# Fitting a nanobody to a GreA/GreB elongation factor

The starting design is a nanobody modelled against a GreA/GreB family elongation factor from Sediminibacterium.

Target sequence: MKPLTKQLILLQEDYQLLKNHTRLVADNESIESKSARKLAAELENDPLVLEKHAFPKDVIRIHSEVTLQDLITKKEISFTLVLPGEANVQLKKVSVYAPMGTAVIGYRQGDEFMWEMPSGERAYTILRVNNPD

Starting nanobody: QVQLVESGGGLVQAGGSLRLSCAASGFTSSRFQMRWYRQAPGKEREWVAAITYRSGVTYYADSVKGRFTISRDNAKNTVYLQMNSLKPEDTAVYYCNVLPLGDDGSFNSYWGQGTQVTVSA

Here is the predicted structure of the unmutated complex.
Amino acid sequence: MKPLTKQLILLQEDYQLLKNHTRLVADNESIESKSARKLAAELENDPLVLEKHAFPKDVIRIHSEVTLQDLITKKEISFTLVLPGEANVQLKKVSVYAPMGTAVIGYRQGDEFMWEMPSGERAYTILRVNNPD
Amino acid sequence: QVQLVESGGGLVQAGGSLRLSCAASGFTSSRFQMRWYRQAPGKEREWVAAITYRSGVTYYADSVKGRFTISRDNAKNTVYLQMNSLKPEDTAVYYCNVLPLGDDGSFNSYWGQGTQVTVSA
Repeated sequence: MKPLTKQLILLQEDYQLLKNHTRLVADNESIESKSARKLAAELENDPLVLEKHAFPKDVIRIHSEVTLQDLITKKEISFTLVLPGEANVQLKKVSVYAPMGTAVIGYRQGDEFMWEMPSGERAYTILRVNNPD
Repeated sequence: QVQLVESGGGLVQAGGSLRLSCAASGFTSSRFQMRWYRQAPGKEREWVAAITYRSGVTYYADSVKGRFTISRDNAKNTVYLQMNSLKPEDTAVYYCNVLPLGDDGSFNSYWGQGTQVTVSA
């Protein structure tokens, strides 16, 4: 769960895709609707939308390579954030619309967040972000 | 009909200050992000500052951080750029840009015609 005071920073192209997606899912009662409704609320909560030239290199966007660290266990998780058609568990490509994807997009390297998992709330830090050119 | 009206440009000595304004009209909603860009002669247009719909959330290019302040008056749909400690390299045409945050995810932004800022040594 992203903090209410945290400013979401989104690439313009990502904002367009996410708004279109959440609009369609908001009309659907699918099992993924909880994550999509949270993302829709974040998108309505006044995001800072920046063009590519102004976009910080350490902010998570679609196609970012991301490393998270569990704040308690210190275990690291790495993945690439991708579009749903590119998702692949064996290649560590996580869909932006999956729960972890929606939790991290627009966050910055060094940020901490809490996320509700089936096993309970987990605290993470964003250890590294690597963005394509 | 959408219009962006910029004002406040001019000639100023290095170390001086100017305040730019951009009034936006013709929108059906005040839910839009407002930005400033600039373009110096012979250079690419560069982003300078942005402010979200809810006042108090701002973002700046590194080259102006600490010297420029963006603000907005939502009642007037007007964005301001307070430029302090001006340097000759701040000389450029300054453009207002408005991005409506539409429900359909569109990002068709609107541009002003620009206002000249000239900083003399």

The binder's CDR2 gathers around the target's loop residue D46 and extends over L48, L50 and P56. CDR3 rests against the helix carrying the target's Q12, Y15 and Q16, while CDR1 forms salt bridges to its E44 and E51. Numbering is sequential along each chain, not an antibody scheme.

Every structure and binding outcome here is computed, not measured. Each step makes substitutions in the parent, the best design so far, which carries forward unless replaced.

## CDR1, CDR3 and their neighbours

Step 1 combines R31Y, R35H, T52K and F107Y. The arginines pair with the target's E44 and E51, T52 hydrogen-bonds to its D46, and F107 lies against its Q12 and Q16. With these substitutions, predicted affinity holds about steady. The binder shifts, giving up the salt bridges while Y31 and K52 bond to the target's D46 and Y107 to its R23. Gains and losses may cancel.

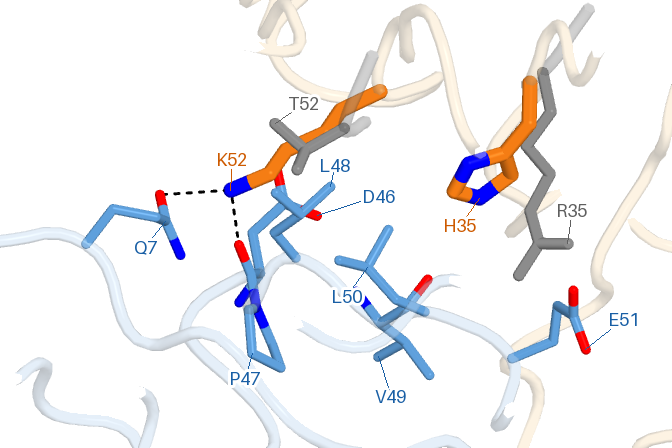
T52K and R35H beside target Q7, D46, V49 and E51, with old side chains gray, new ones orange and target residues blue. Dashes in these pictures mark polar contacts in a single prediction; the text goes by what most predictions agree on, which may be fewer bonds.

Step 2 makes Q33G and G102S, where the old residues only graze the target, at P47–V49 and at Y15 and K19 respectively. The binder is expected to bind far less tightly. No reliable complex emerges, and such light contacts do little to explain why.

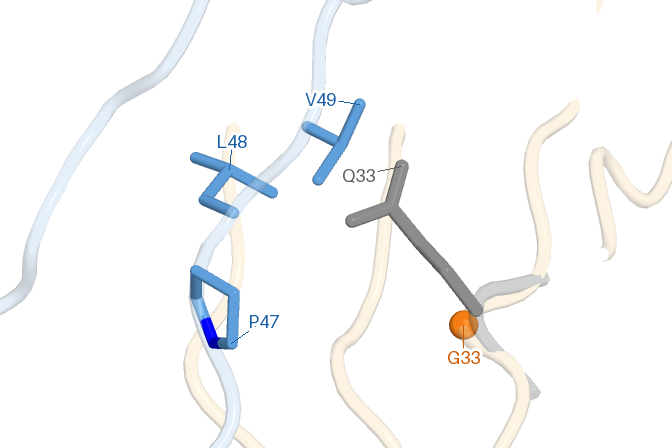
Q33G, overlaid on the parent's pose, beside target P47, L48 and V49.

Step 3 tries G102D and G105Y, replacing glycines that skim the target around Y15 and K19. The pair neither helps nor hurts predicted binding appreciably. Neither new side chain finds a lasting partner, suggesting room here but little to grip.

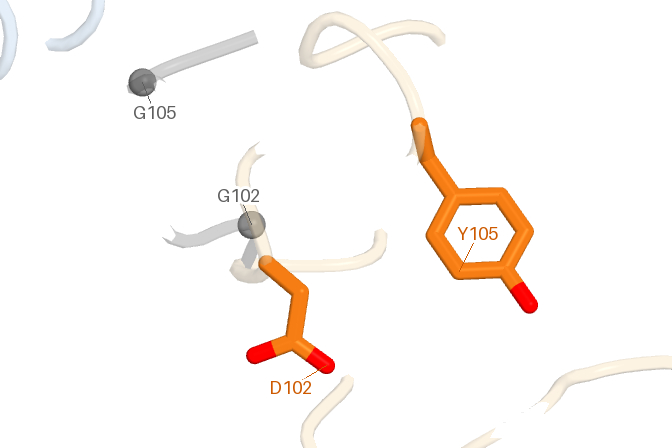
G105Y and G102D, with the parent overlaid on the new pose and no target residue close enough to draw.

In step 4, D103E alters an acid near the target's like-charged E44, and G105S replaces a glycine brushing the helix. Modelled affinity stays about level. E103 has no persistent contact and S105 just reaches the target's R23, so neither seems to add much.

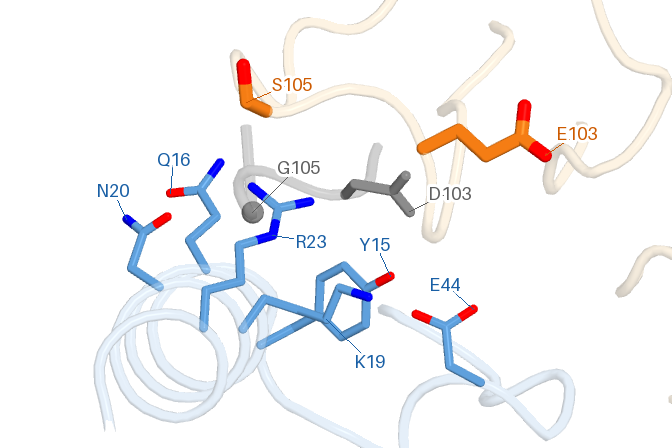
D103E and G105S near target K19, R23 and E44.

Step 5 brings R31I, removing the salt bridge to the target's E44, and G102E at the edge of the helix. The binder should bind about as tightly. Neither newcomer holds a contact, though the binder's S55 and L101 gain backbone hydrogen bonds to the target's D46 and Y15. The salt bridge looks dispensable.

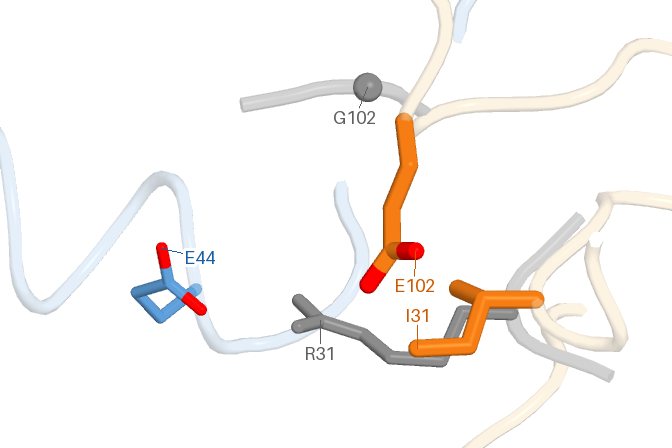
R31I and G102E with target E44.

## CDR2 and the D46 loop

Step 6 pairs S55Y with D103V. S55 has no regular partner, and D103 sits near the target's E44. The substitutions greatly help predicted binding, and this design becomes the parent. Y55 covers the target's P3, Q7 and D46, hydrogen-bonding to N45 and, through its backbone, to D46. V103 sheds the negative charge without gaining a firm contact. Added buried surface and reduced repulsion could both contribute.

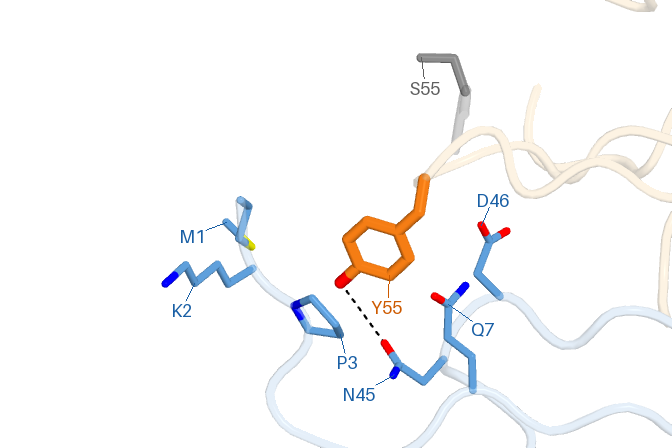
S55Y near target P3, Q7, N45 and D46, with the parent overlaid on the new pose.

Step 7 makes T52L, Y55K, Y59K and L99I. T52 and Y55 bond to the target's D46, Y59 covers its L48, L50 and P56, and L99 meets its V49. Predicted affinity falls sharply. The complex cannot be placed with confidence, perhaps because leucine cannot replace threonine's hydrogen bond and lysine suits a greasy patch poorly.

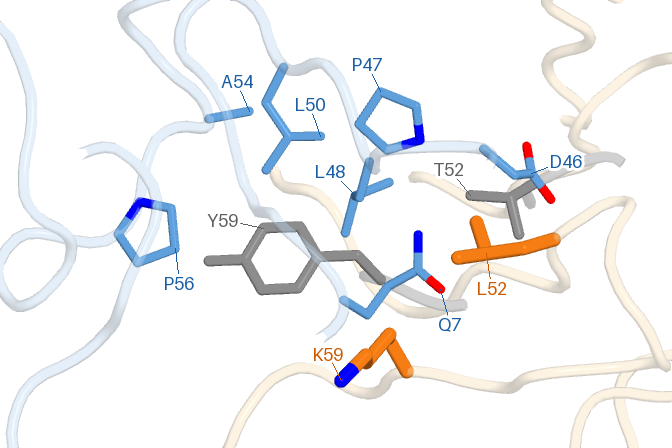
T52L and Y59K near target D46, L48, L50 and P56.

Step 8 tries R35K and Y55W. R35 now only brushes the target's Q12, V49 and E51, while Y55 lies over its P3, Q7 and D46. The binder is expected to bind much less tightly. K35 bonds to the target's V49 backbone, and W55 keeps tyrosine's hydrogen bonds but loses Q7. The binder's T52 and Y59 lose their packing against the target's L48 and L50 respectively, so the larger ring may unsettle CDR2.

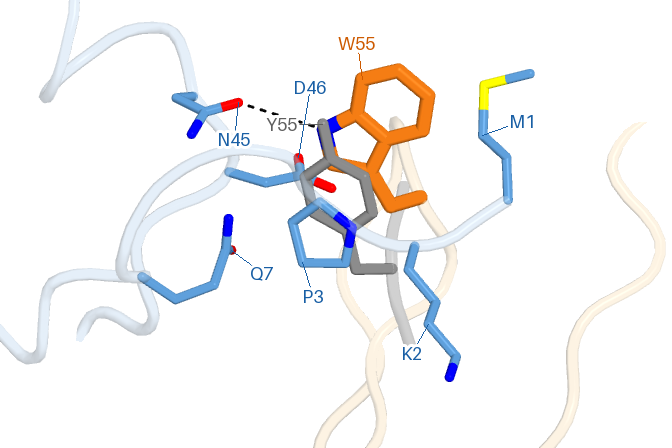
Y55W beside target P3, Q7, N45 and D46.

Step 9 introduces Q33H and R54Y. In this parent, Q33 hydrogen-bonds to the target's V49 backbone and R54 holds its D46. The pair badly hurts predicted binding, leaving no trustworthy pose. Rigid rings may fit poorly where flexible side chains sat, though either could be responsible.

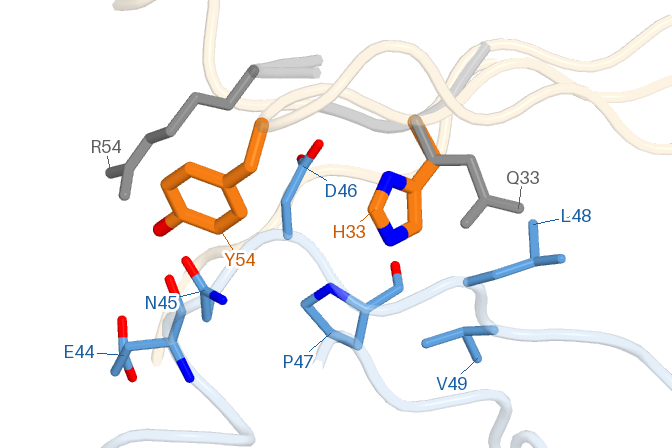
R54Y and Q33H, overlaid on the parent's pose, along target E44–V49.

Step 10 combines R35T, Y55K, Y59M and L101Y. R35 has only glancing contacts, Y55 covers the target's D46 loop, Y59 its L48, L50 and P56, and L101 its Y15 and V49. Computed affinity falls. The binder shifts: T35 has no partner, K55 hardly engages, M59 meets the target's I9 and L48, and Y101 moves to its D46 and P47. The binder's T52 and Y53 lose their bonds to D46, a plausible cost.

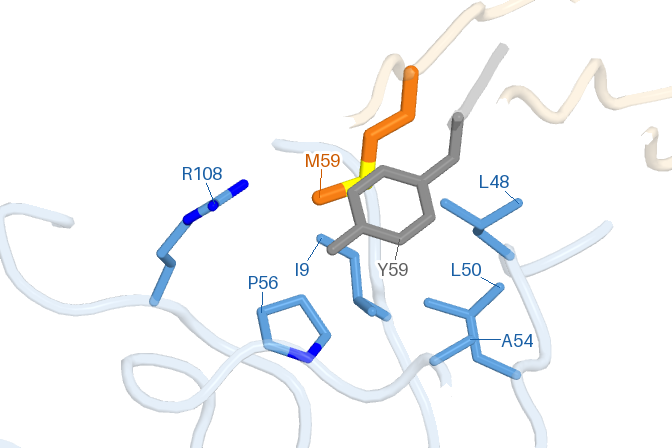
Y59M near target I9, L48, L50 and P56.

## The helix face and the strand beside it

Step 11 makes R54M and F107L. R54 contacts the target's D46, and F107 leans on its Y15, Q16 and K19, with a backbone bond to Q12. The binder is predicted to bind more tightly, and becomes the new parent. M54 keeps the backbone bond and packing at D46, which evidently need no positive charge. L107 settles against the target's Q12 and Q16, and L101 gains its P47 while losing a bond to Y15. The smaller side chain may seat CDR3 better.

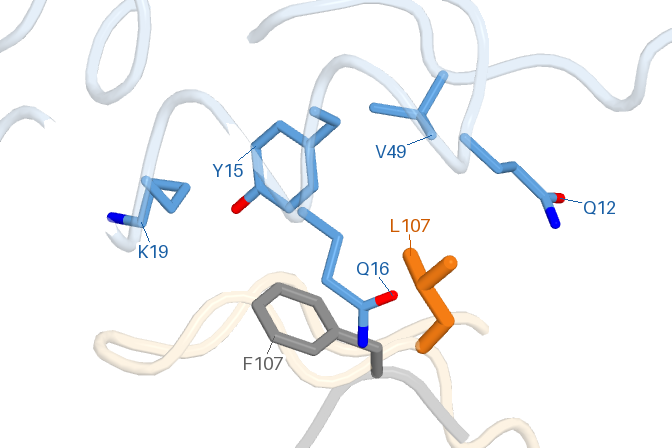
F107L against target Q12, Y15, Q16 and K19.

Step 12 tries Y53E, Y55E, Y59R and L101R. Y53 and Y55 make backbone bonds to the target's D46, Y59 covers its hydrophobic patch, and L101 touches its Y15, P47 and V49. The set severely hurts modelled binding, and no dependable pose results. Acids beside D46 and charges on nonpolar surfaces are both likely liabilities.

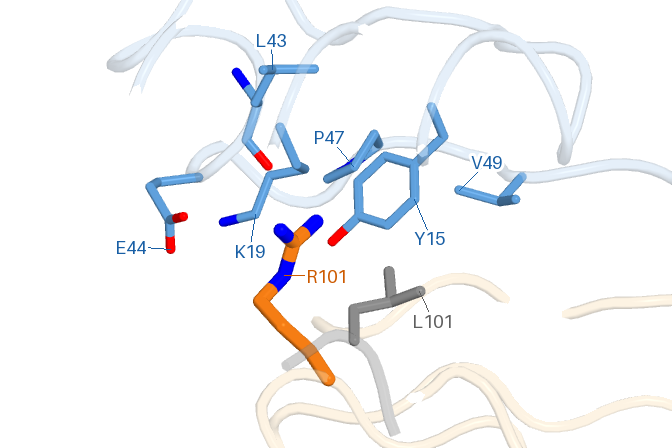
L101R, overlaid on the parent's pose, near target Y15, P47 and V49.

Step 13 pairs T52N with V57L. T52 bonds to the target's Q7 and D46 and touches L48, while V57 rests on Q7. Predicted affinity falls. N52 bonds to the D46 backbone and L57 moves onto L48, but both leave Q7, and Y55 loses its hydrogen bonds to the target's N45 and D46. The exchange apparently does not pay in this setting.

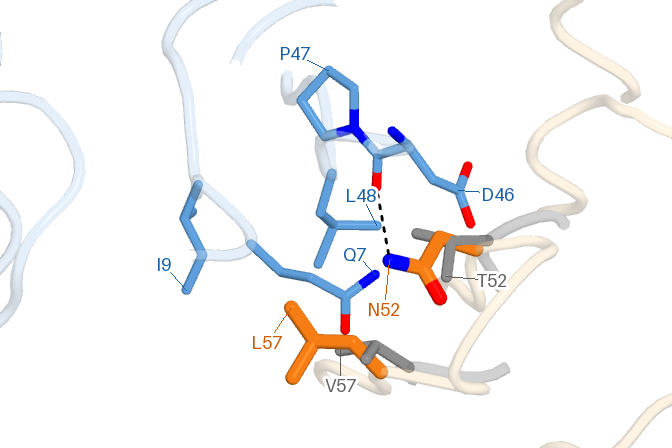
T52N and V57L near target Q7, D46 and L48.

Step 14 makes Y59F, over the target's L48, L50 and P56, and V103P, lightly touching its K19 and R23. The binder is expected to bind less tightly. Both positions keep their contacts, and only Y55's packing against the target's N45 disappears. That explains little, although proline may constrain CDR3.

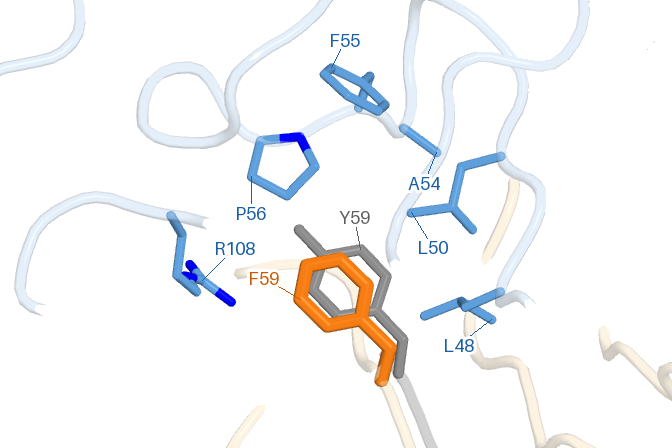
Y59F over target L48, L50 and P56.

## Around Q7, L48 and V49

Step 15 combines T52N, G56S, V57L and Y59V. T52 bonds to the target's Q7 and D46, G56 grazes D46, V57 touches Q7, and Y59 spans L48, L50 and P56. Together they help predicted binding, and this design takes over as parent. N52 bonds to both the backbone and side chain of D46, S56 bonds to Q7, L57 nestles against the target's Q7, I9 and L48, and V59 keeps tyrosine's partners. Y55 again loses its bonds.

Only G56S and Y59V separate this from step 13, so one or both turn the result around. Serine may restore the link to Q7, while valine may leave room for L57.

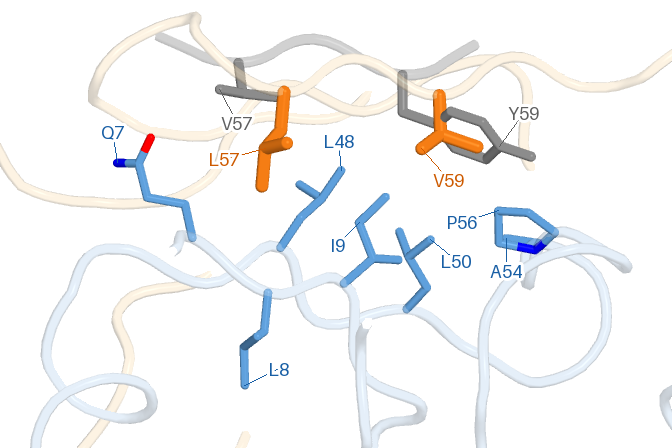
Y59V and V57L against target Q7, I9, L48, L50 and P56.

Step 16 shortens side chains with Q33N and L107V. Q33 touches the target's L48 and bonds to its V49 backbone, while L107 meets its Q12, Y15, Q16 and V49. Modelled affinity drops steeply, with no convincing pose. One or both replacements may simply fall short of their partners.

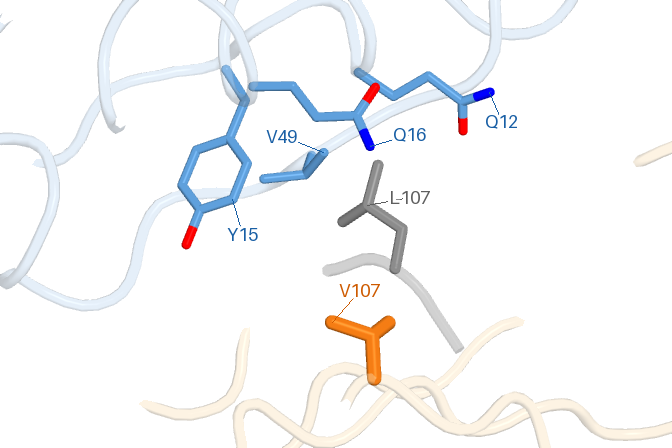
L107V, overlaid on the parent's pose, near target Q12, Y15, Q16 and V49.

Step 17 tries M54R and L101E. M54 holds the target's D46, and L101 lies among its Y15, P47 and V49. The binder is predicted to bind less tightly. R54 adds a salt bridge to D46 and a bond to the target's N45, but E101 trades nonpolar packing for a place near its like-charged E44, probably outweighing that gain.

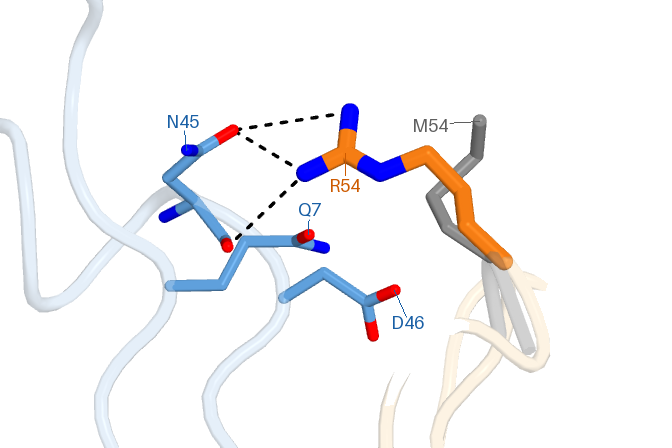
M54R beside target Q7, N45 and D46.

Step 18 makes N52S and L101A. N52 bonds to the target's D46, and L101 contacts its Y15, P47 and V49. The pair greatly hurts predicted binding. S52 turns to the target's Q7, S56 loses its own bond there, A101 holds nothing, and L107 leaves V49. Both CDR2 and CDR3 appear to lose their footing.

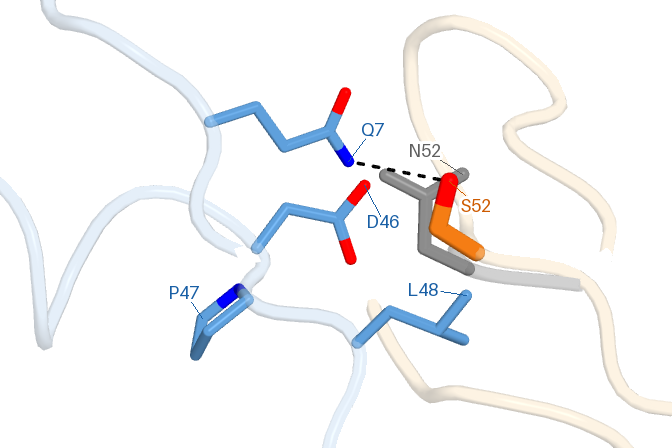
N52S near target Q7, D46, P47 and L48.

## What this target wants

The best design comes from step 15 and is predicted to bind far better than the start, with a confidently modelled interface. It carries T52N, R54M, S55Y, G56S, V57L, Y59V, D103V and F107L.

Final nanobody: QVQLVESGGGLVQAGGSLRLSCAASGFTSSRFQMRWYRQAPGKEREWVAAINYMYSLTVYADSVKGRFTISRDNAKNTVYLQMNSLKPEDTAVYYCNVLPLGVDGSLNSYWGQGTQVTVSA

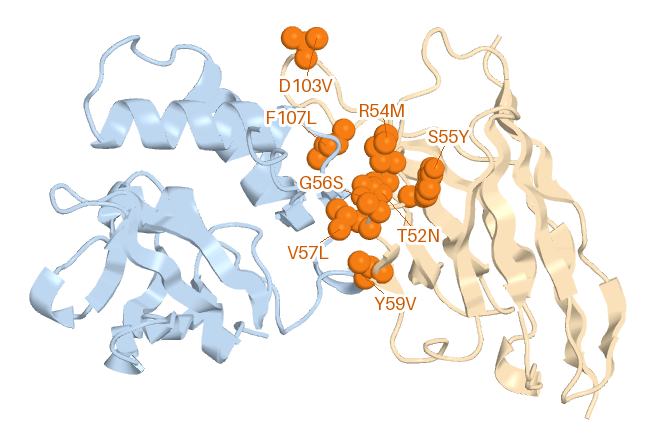
The whole final complex, with the target pale blue, the binder pale orange and side chains that differ from the start as orange spheres.

The predictions favor surrounding the target's D46 with hydrogen bonds from the binder's N52 and the backbones of positions 53 and 54, with S56 bonding to the target's Q7. They favor aliphatic side chains at binder positions 57 and 59 over the target's I9, L48, L50 and P56, and leucines at 101 and 107 between its helix and V49. The binder's Q33 bonds to the V49 backbone, and framework residues Y37 and W47 meet the target's E51 and A54. Tyrosine remains the best-supported choice at binder position 55, although its early contacts fade.

The models argue against replacing the binder's Q33, shrinking its CDR3 leucines, putting charges on the hydrophobic patches, or placing acids near the target's E44 and D46. Because substitutions always came in groups, these preferences describe combinations more firmly than single residues.